Interviewer: What is the target?

Designer: A bacterial polyhydroxyalkanoic acid synthase, possibly just one domain of it. The site is a largely hydrophobic patch of helix, strand and loop residues, and the binder is a nanobody.

Interviewer: The target sequence is: MSNKITVTVPHNLGVETARKRLAERIEALQREYVDKVAQSEVIWSGDVATVRVAALGQTATAQMTVLPELVRIEVQLPWLLAKLSGALQGFISHNANDVLRIGAKKS

The starting nanobody is: QVQLQESGGGLVQAGGSLRLSCAASGYTLSLLDVGWYRQAPGKEREFVAAIRDDGSTGYADSVKGRFTISRDNAKNTVYLQMNSLKPEDTAVYYCAALQYYGLRVPSYWGQGTQVTVSS

Computed backbone of the complex, before any changes:
């Protein structure tokens, strides 16, 4: 049994810029949490990233699709981790909106 | 705090059954999500089954249809009924109680009970 989360974030950045900002944020999050939580892996294929995070003996997966005016993030949670869905949705939405806003985070 | 004690492990022939118990002291288990995990030598601990505070249950695909998790609130105990056991079910089985604080999931673990399934 699993739970799905879908987060859709509009942007005006175009695919190249949006992808770059998202990749940089994901790398930063991996560094921040590398020694505190489960293993993680991110693989890009074109403008789609596949993310794997292992926790509590289970694996959550996500696909992040970068489009010219939209990023779609689709997360698949195993049943046990589904209790995290609300907190995780908020975390994903906050980080994606933060990096995809015009004028956000170029420093 | 929460102290968990597993029991019911042992040696059983393939096709047989065992019932594991996880008794708690220091906290009411019906207020927590409670799960069973197992770890075979040289392998990572893996999820087996869990029961939520609302009574809903979930299972790993490898045990669906063979294992049943249940809770007896009067005894503050969670059970794992394991039927149709296979040699690959051989492992140390751990009971765990889980709390959720945002993205943090503190967990409380028992000592483990050995289950050995011979062919």

How should we read the comparisons?

Designer: Every structure and effect on binding here is computed, not measured. Each round compares binder swaps against the parent, the best design so far. Numbering runs sequentially along each chain, without an antibody scheme.

Interviewer: What does V105I/S107T do in CDR3?

Designer: V105 lies against target L56 and L84, while S107 has no steady partner. The pair is predicted to bind better and becomes the parent. I105 keeps both leucines, T107 reaches L56, and binder D33 gains packing against target K83. Fuller packing may explain it, though neither swap is isolated.

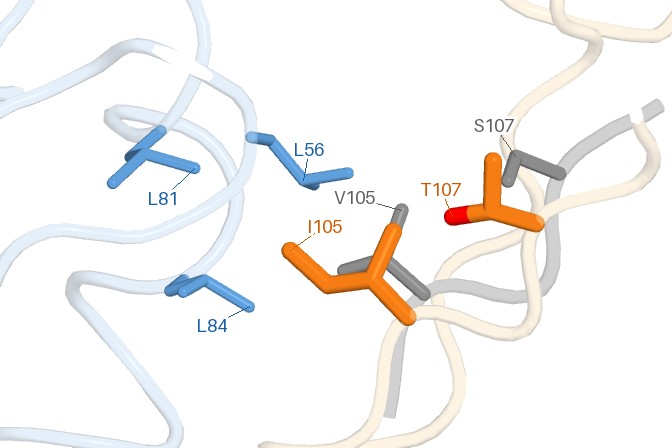
V105I/S107T near target L56, L81 and L84, with old side chains gray, new ones orange and target residues blue. Only one of the repeated predictions is pictured each time, with dashes for its possible hydrogen bonds; the text counts only contacts that most of the models share.

Interviewer: And D33Y/D53E/T107V?

Designer: D33 in CDR1 and D53 in CDR2 form salt bridges with target K83, and T107 touches target L56. The calculation disfavors the set. E53 keeps its bridge, but binder Y33 meets target L80 instead, and V107 only grazes L56. Losing a charge pair probably contributes.

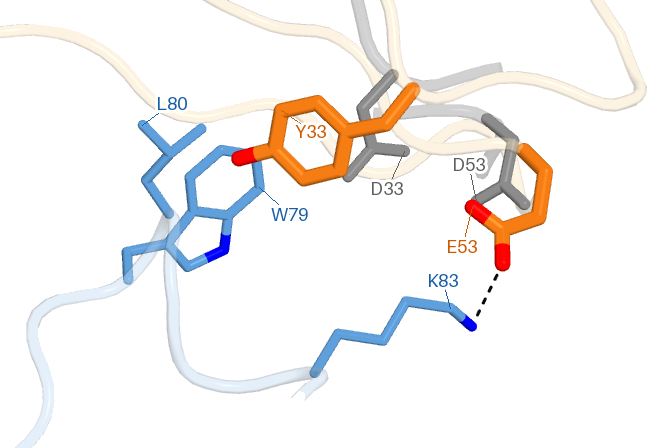
D33Y/D53E near target W79, L80 and K83.

Interviewer: What about R52S/G58E/I105E?

Designer: In CDR2, R52 contacts target M1 and W79 and hydrogen-bonds to W79's backbone, while G58 skims W79. I105 covers target L56 and L84. Predicted binding is far worse, with no reliable pose. Removing that hydrogen bond or putting charge beside leucines could each hurt.

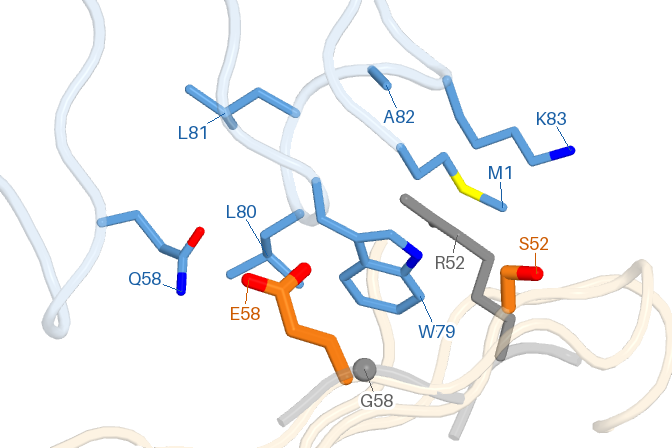
R52S/G58E near target M1, Q58 and W79 through K83.

Interviewer: How does S56V/L103F fare?

Designer: Binder S56, in CDR2, brushes target W79, and L103, in CDR3, rests on target A87, L88 and F91. The prediction is about unchanged, so the parent stays. V56 now presses on W79, and F103 meets target Y33 and F91. Gains and losses, here and elsewhere, may cancel.

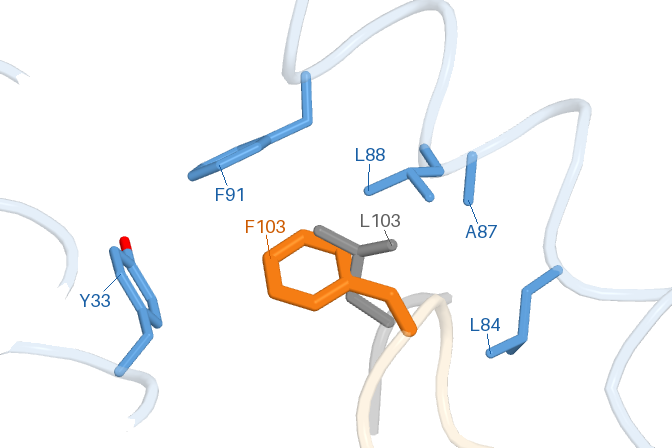
L103F near target Y33, A87, L88 and F91.

Interviewer: What happens with A50W/G102Y/I105W?

Designer: A50 in CDR2 sits against target W79, G102 in CDR3 grazes target L84 and A87, and I105 touches its two leucines. This is strongly disfavored by the calculation. No dependable pose emerges, so crowding from three large rings is only a guess.

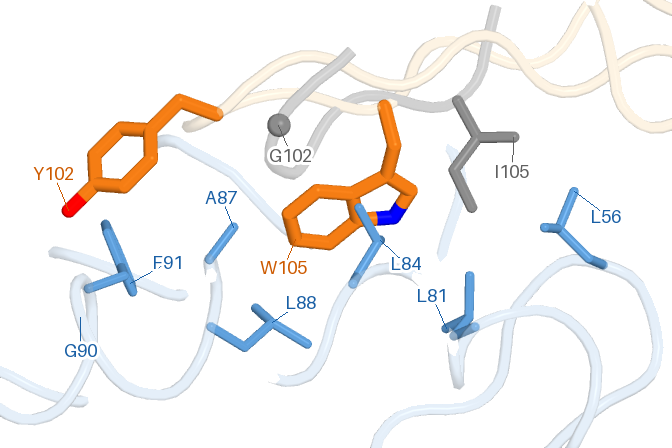
G102Y/I105W near target L56, L84, A87 and F91.

Interviewer: And D33W/I105W?

Designer: D33 pairs with target K83, and I105 spans target L56 and L84. The variant is predicted to bind worse. The pose shifts: W33 meets target L56 and L80, hydrogen-bonding to L80's backbone, while W105 keeps only L84. The new contacts apparently cannot repay the lost salt bridge and the disturbed contacts at target W79 and L80.

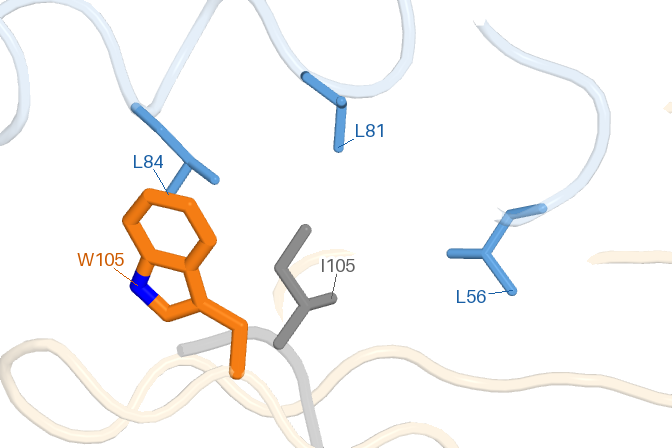
I105W near target L56, L81 and L84.

Interviewer: What of R52L/S56D/L98D?

Designer: R52 holds target M1 and W79, S56 skims W79, and L98 in CDR3 touches target L80. Computed binding is much worse, and the binder cannot be confidently placed. Leucine's side chain cannot donate a hydrogen bond, and aspartate is costly to bury, so either may matter.

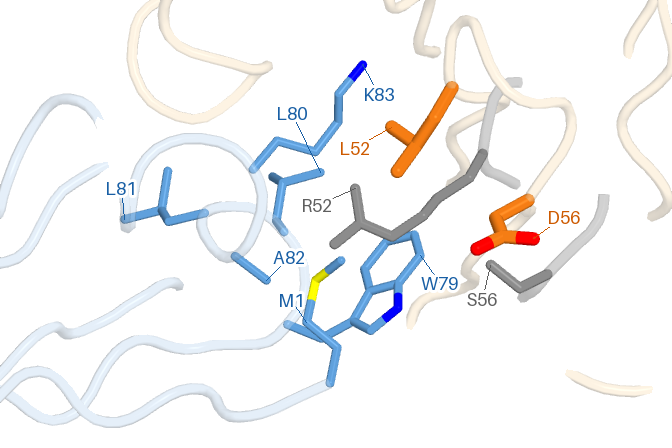
R52L/S56D near target M1 and W79 through K83.

Interviewer: What does D33E do alone?

Designer: D33 both packs and pairs with target K83. The swap is disfavored by the calculation. E33 makes only glancing contact with target W79, L80 and K83, and binder L98 loses L80. The charge is the same, so the extra methylene probably misplaces the carboxylate.

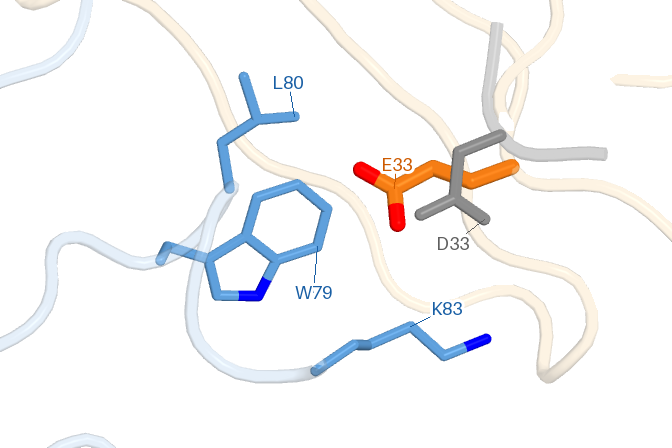
D33E near target W79, L80 and K83.

Interviewer: And D33E/T57V together?

Designer: D33 has its salt bridge, while T57 in CDR2 scarcely reaches target W79. This too is predicted to bind worse. E33 again loses the bridge and V57 stays peripheral, so D33E seems sufficient to explain it.

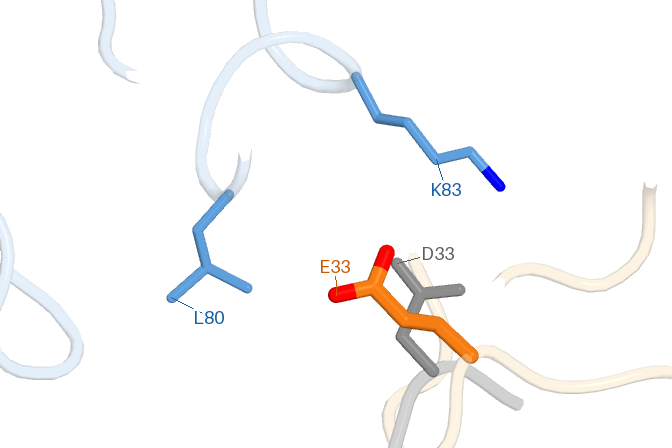
D33E near target L80 and K83.

Interviewer: How about Y100N/L103F?

Designer: Y100 in CDR3 lies on target K83 and L84 and hydrogen-bonds to the backbone of target L80. L103 covers target A87, L88 and F91. The calculation strongly disfavors the pair and gives no trustworthy pose. Since L103F is tolerated alongside S56V, suspicion falls on losing the ring at 100.

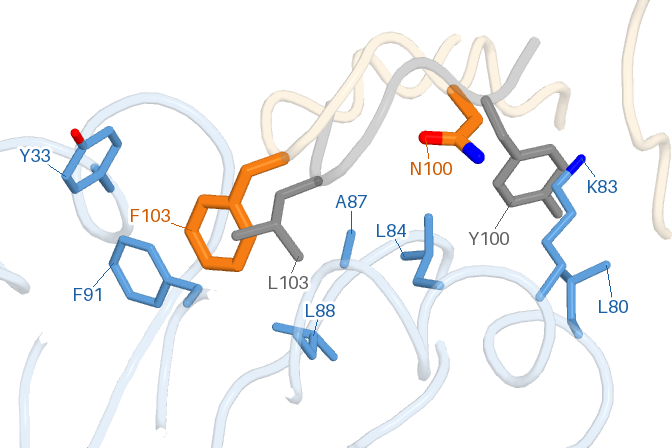
Y100N/L103F near target L80, K83, L84 and F91.

Interviewer: What does L98V change?

Designer: L98 touches target L80. Predicted binding stays about level, and the parent is kept. V98 contacts target L56 instead, plausibly an even trade between hydrophobic partners.

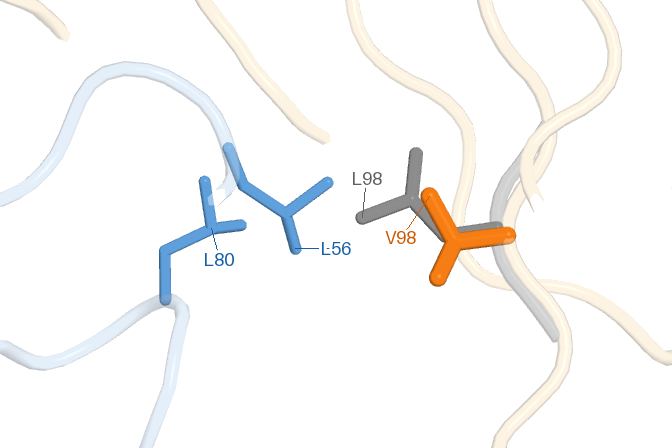
L98V near target L56 and L80.

Interviewer: And R52K?

Designer: R52 contacts target M1 and W79, with a hydrogen bond to W79's backbone. Lysine is favored by the calculation and is carried forward. It keeps both W79 interactions and exchanges M1 for target L80. Its slimmer tip may fit this loop better while still donating the bond.

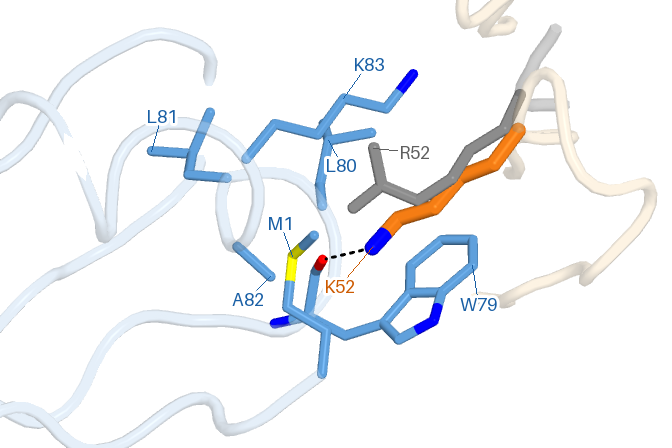
R52K near target M1, W79 and L80.

Interviewer: What follows from I105D?

Designer: I105 rests on target L56 and L84. The swap is predicted to bind far worse. D105 hardly reaches L56, binder Y100 loses its hydrogen bond, and binder L103 leaves target A87 and F91. Despite some new contacts elsewhere, a charge in this greasy spot appears to unsettle CDR3.

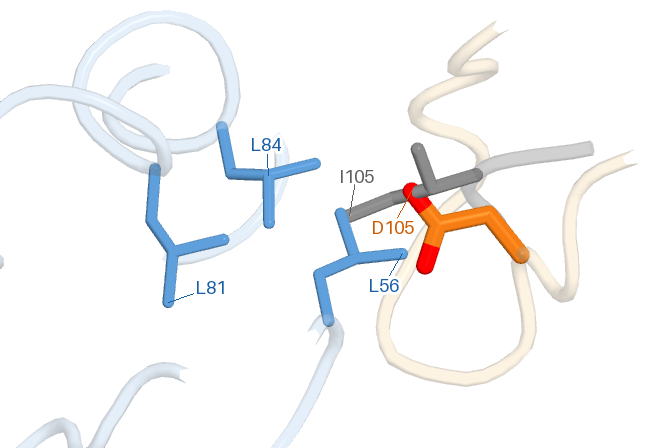
I105D near target L56, L81 and L84.

Interviewer: What about K52F/T57A/L103Y?

Designer: K52 bonds to target W79 and lies against it and L80, T57 brushes W79, and L103 meets target A87, L88 and F91. The set is heavily disfavored by the calculation. Without a credible pose the cause is uncertain, though phenylalanine cannot supply lysine's hydrogen bond.

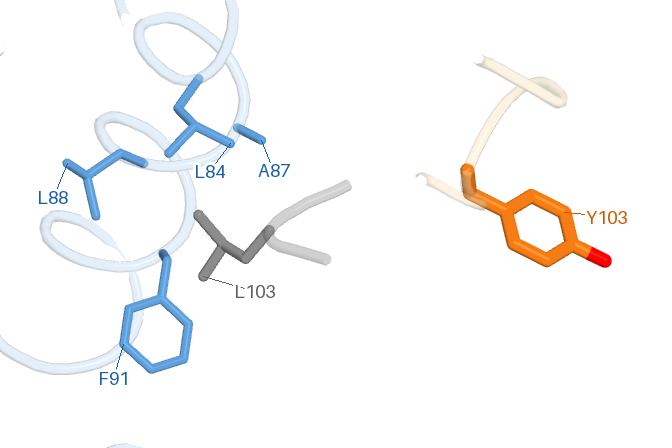
L103Y, laid onto the parent's pose, near target L84, A87, L88 and F91.

Interviewer: And L32Y/L98I/Y100F?

Designer: L32 in CDR1 has no steady contact. L98 touches target L56 and L80 in this parent, and Y100 meets target K83, L84 and the L80 backbone. The trio is predicted to bind better and becomes the parent. Y32 still lacks a partner, I98 keeps only L56, and binder K52 loses L80. F100 gives up the hydrogen bond but adds target L81. The ring may matter more than the hydroxyl, though no swap can take sole credit.

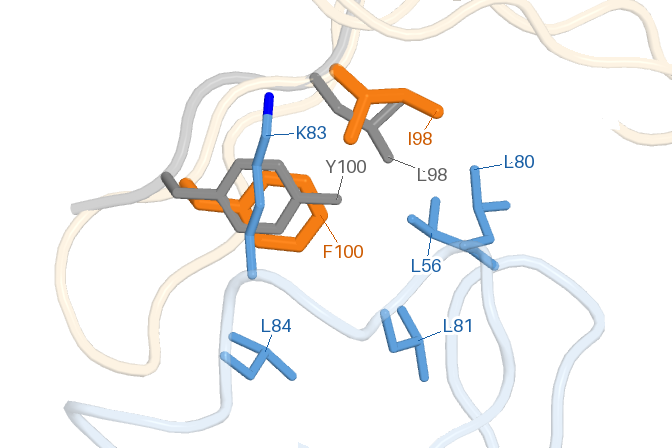
L98I/Y100F near target L56, L80, L81, K83 and L84.

Interviewer: What does S56G do?

Designer: Binder S56 only skims target W79. The calculation sees little difference, so serine stays. G56 is just as marginal, suggesting that the serine side chain contributes little.

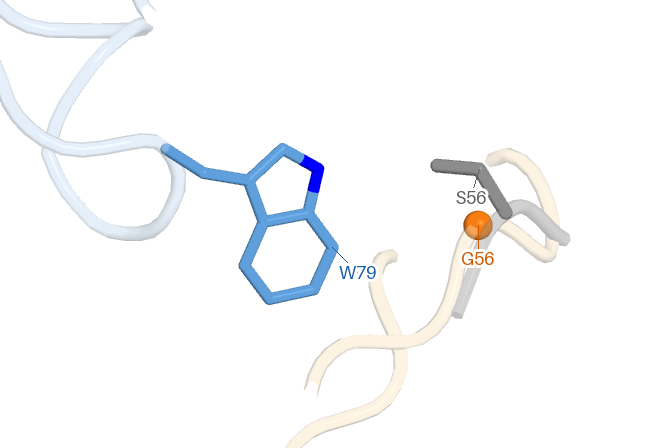
S56G near target W79.

Interviewer: How does K52T/D53S/I98L compare?

Designer: K52 bonds to target W79, D53 pairs with target K83, and I98 touches target L56. Predicted binding is far worse, with no pose to rely on. Leucine at 98 serves in earlier parents, so shortening the lysine and removing the acid are the likelier causes.

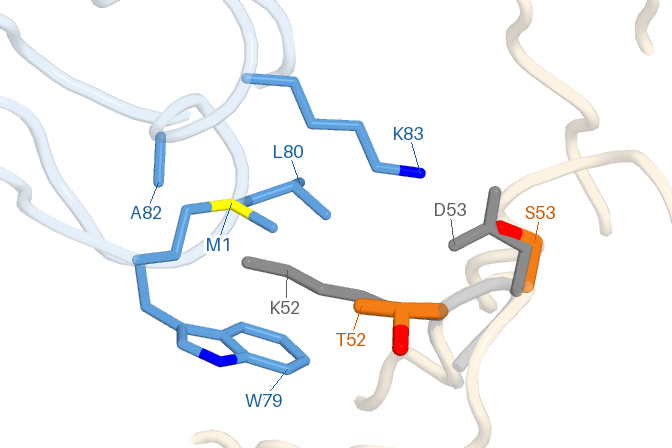
K52T/D53S, laid onto the parent's pose, near target W79, L80 and K83.

Interviewer: And F100D?

Designer: F100 lies across target L81, K83 and L84. The calculation disfavors the swap. D100 finds no steady partner, even with K83 nearby. Binder Y101 gains a hydrogen bond to target L80's backbone, apparently too little to replace the ring's packing.

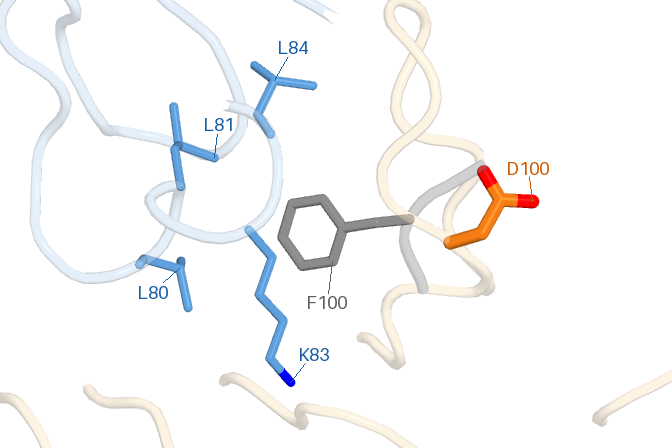
F100D near target L80, L81, K83 and L84.

Interviewer: What about G58D/F100W?

Designer: Binder G58 grazes target W79, and F100 covers target L81, K83 and L84. The pair is predicted to bind worse. D58 now presses on W79, and W100 adds target L56 and L80 to the old partners. The contacts alone do not explain the decline.

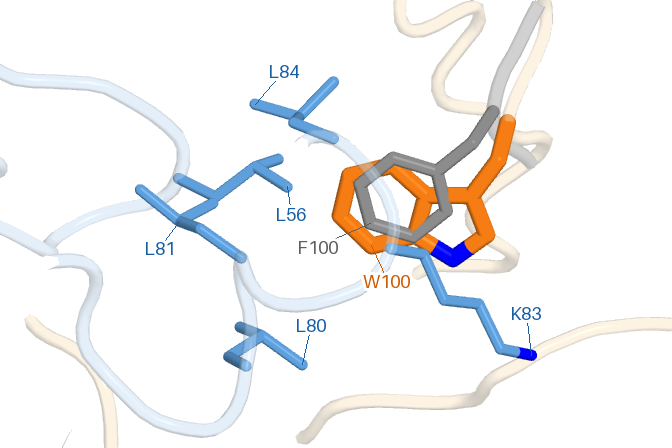
F100W near target L56, L80, L81, K83 and L84.

Interviewer: Which design comes out best?

Designer: The one carrying L32Y/R52K/L98I/Y100F/V105I/S107T. It is predicted to bind far better than the start, though its modelled interface is only moderately confident.

Its sequence is: QVQLQESGGGLVQAGGSLRLSCAASGYTLSLYDVGWYRQAPGKEREFVAAIKDDGSTGYADSVKGRFTISRDNAKNTVYLQMNSLKPEDTAVYYCAAIQFYGLRIPTYWGQGTQVTVSS

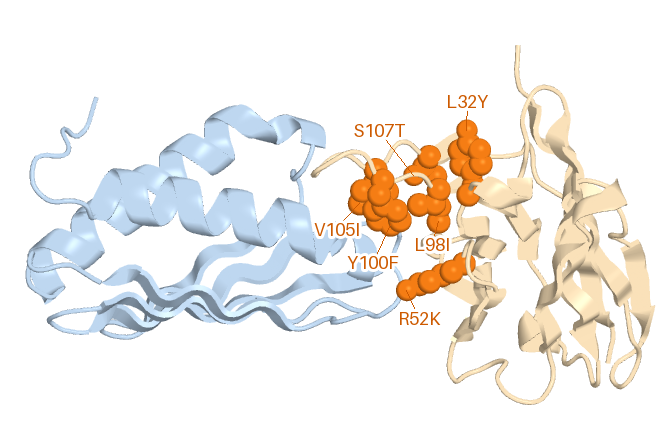
The final complex, target pale blue and binder pale orange, with side chains that differ from the start as orange spheres.

Interviewer: So what does this target want from a binder?

Designer: The predictions favor a hydrophobic CDR3 face. Binder F100 covers target L81, K83 and L84, binder L103 meets the helix at target A87, L88 and F91, and binder I105 spans target L56 and L84. An aliphatic residue at 98 and threonine at 107 add packing on L56. Framework Y37 and F47 contact target L56 and L80 respectively, but are never varied.

Around that face, they favor precisely placed polar groups: aspartate at 33 and an acid at 53 for target K83, and lysine at 52 for the backbone of target W79, a residue that binder A50 also touches. They disfavor aspartate at 100 or 105 and even the small extension to glutamate at 33. Combinations that remove the long hydrogen-bond donor at 52 or introduce tryptophan are also predicted to bind worse, although the blame there cannot be assigned to one swap.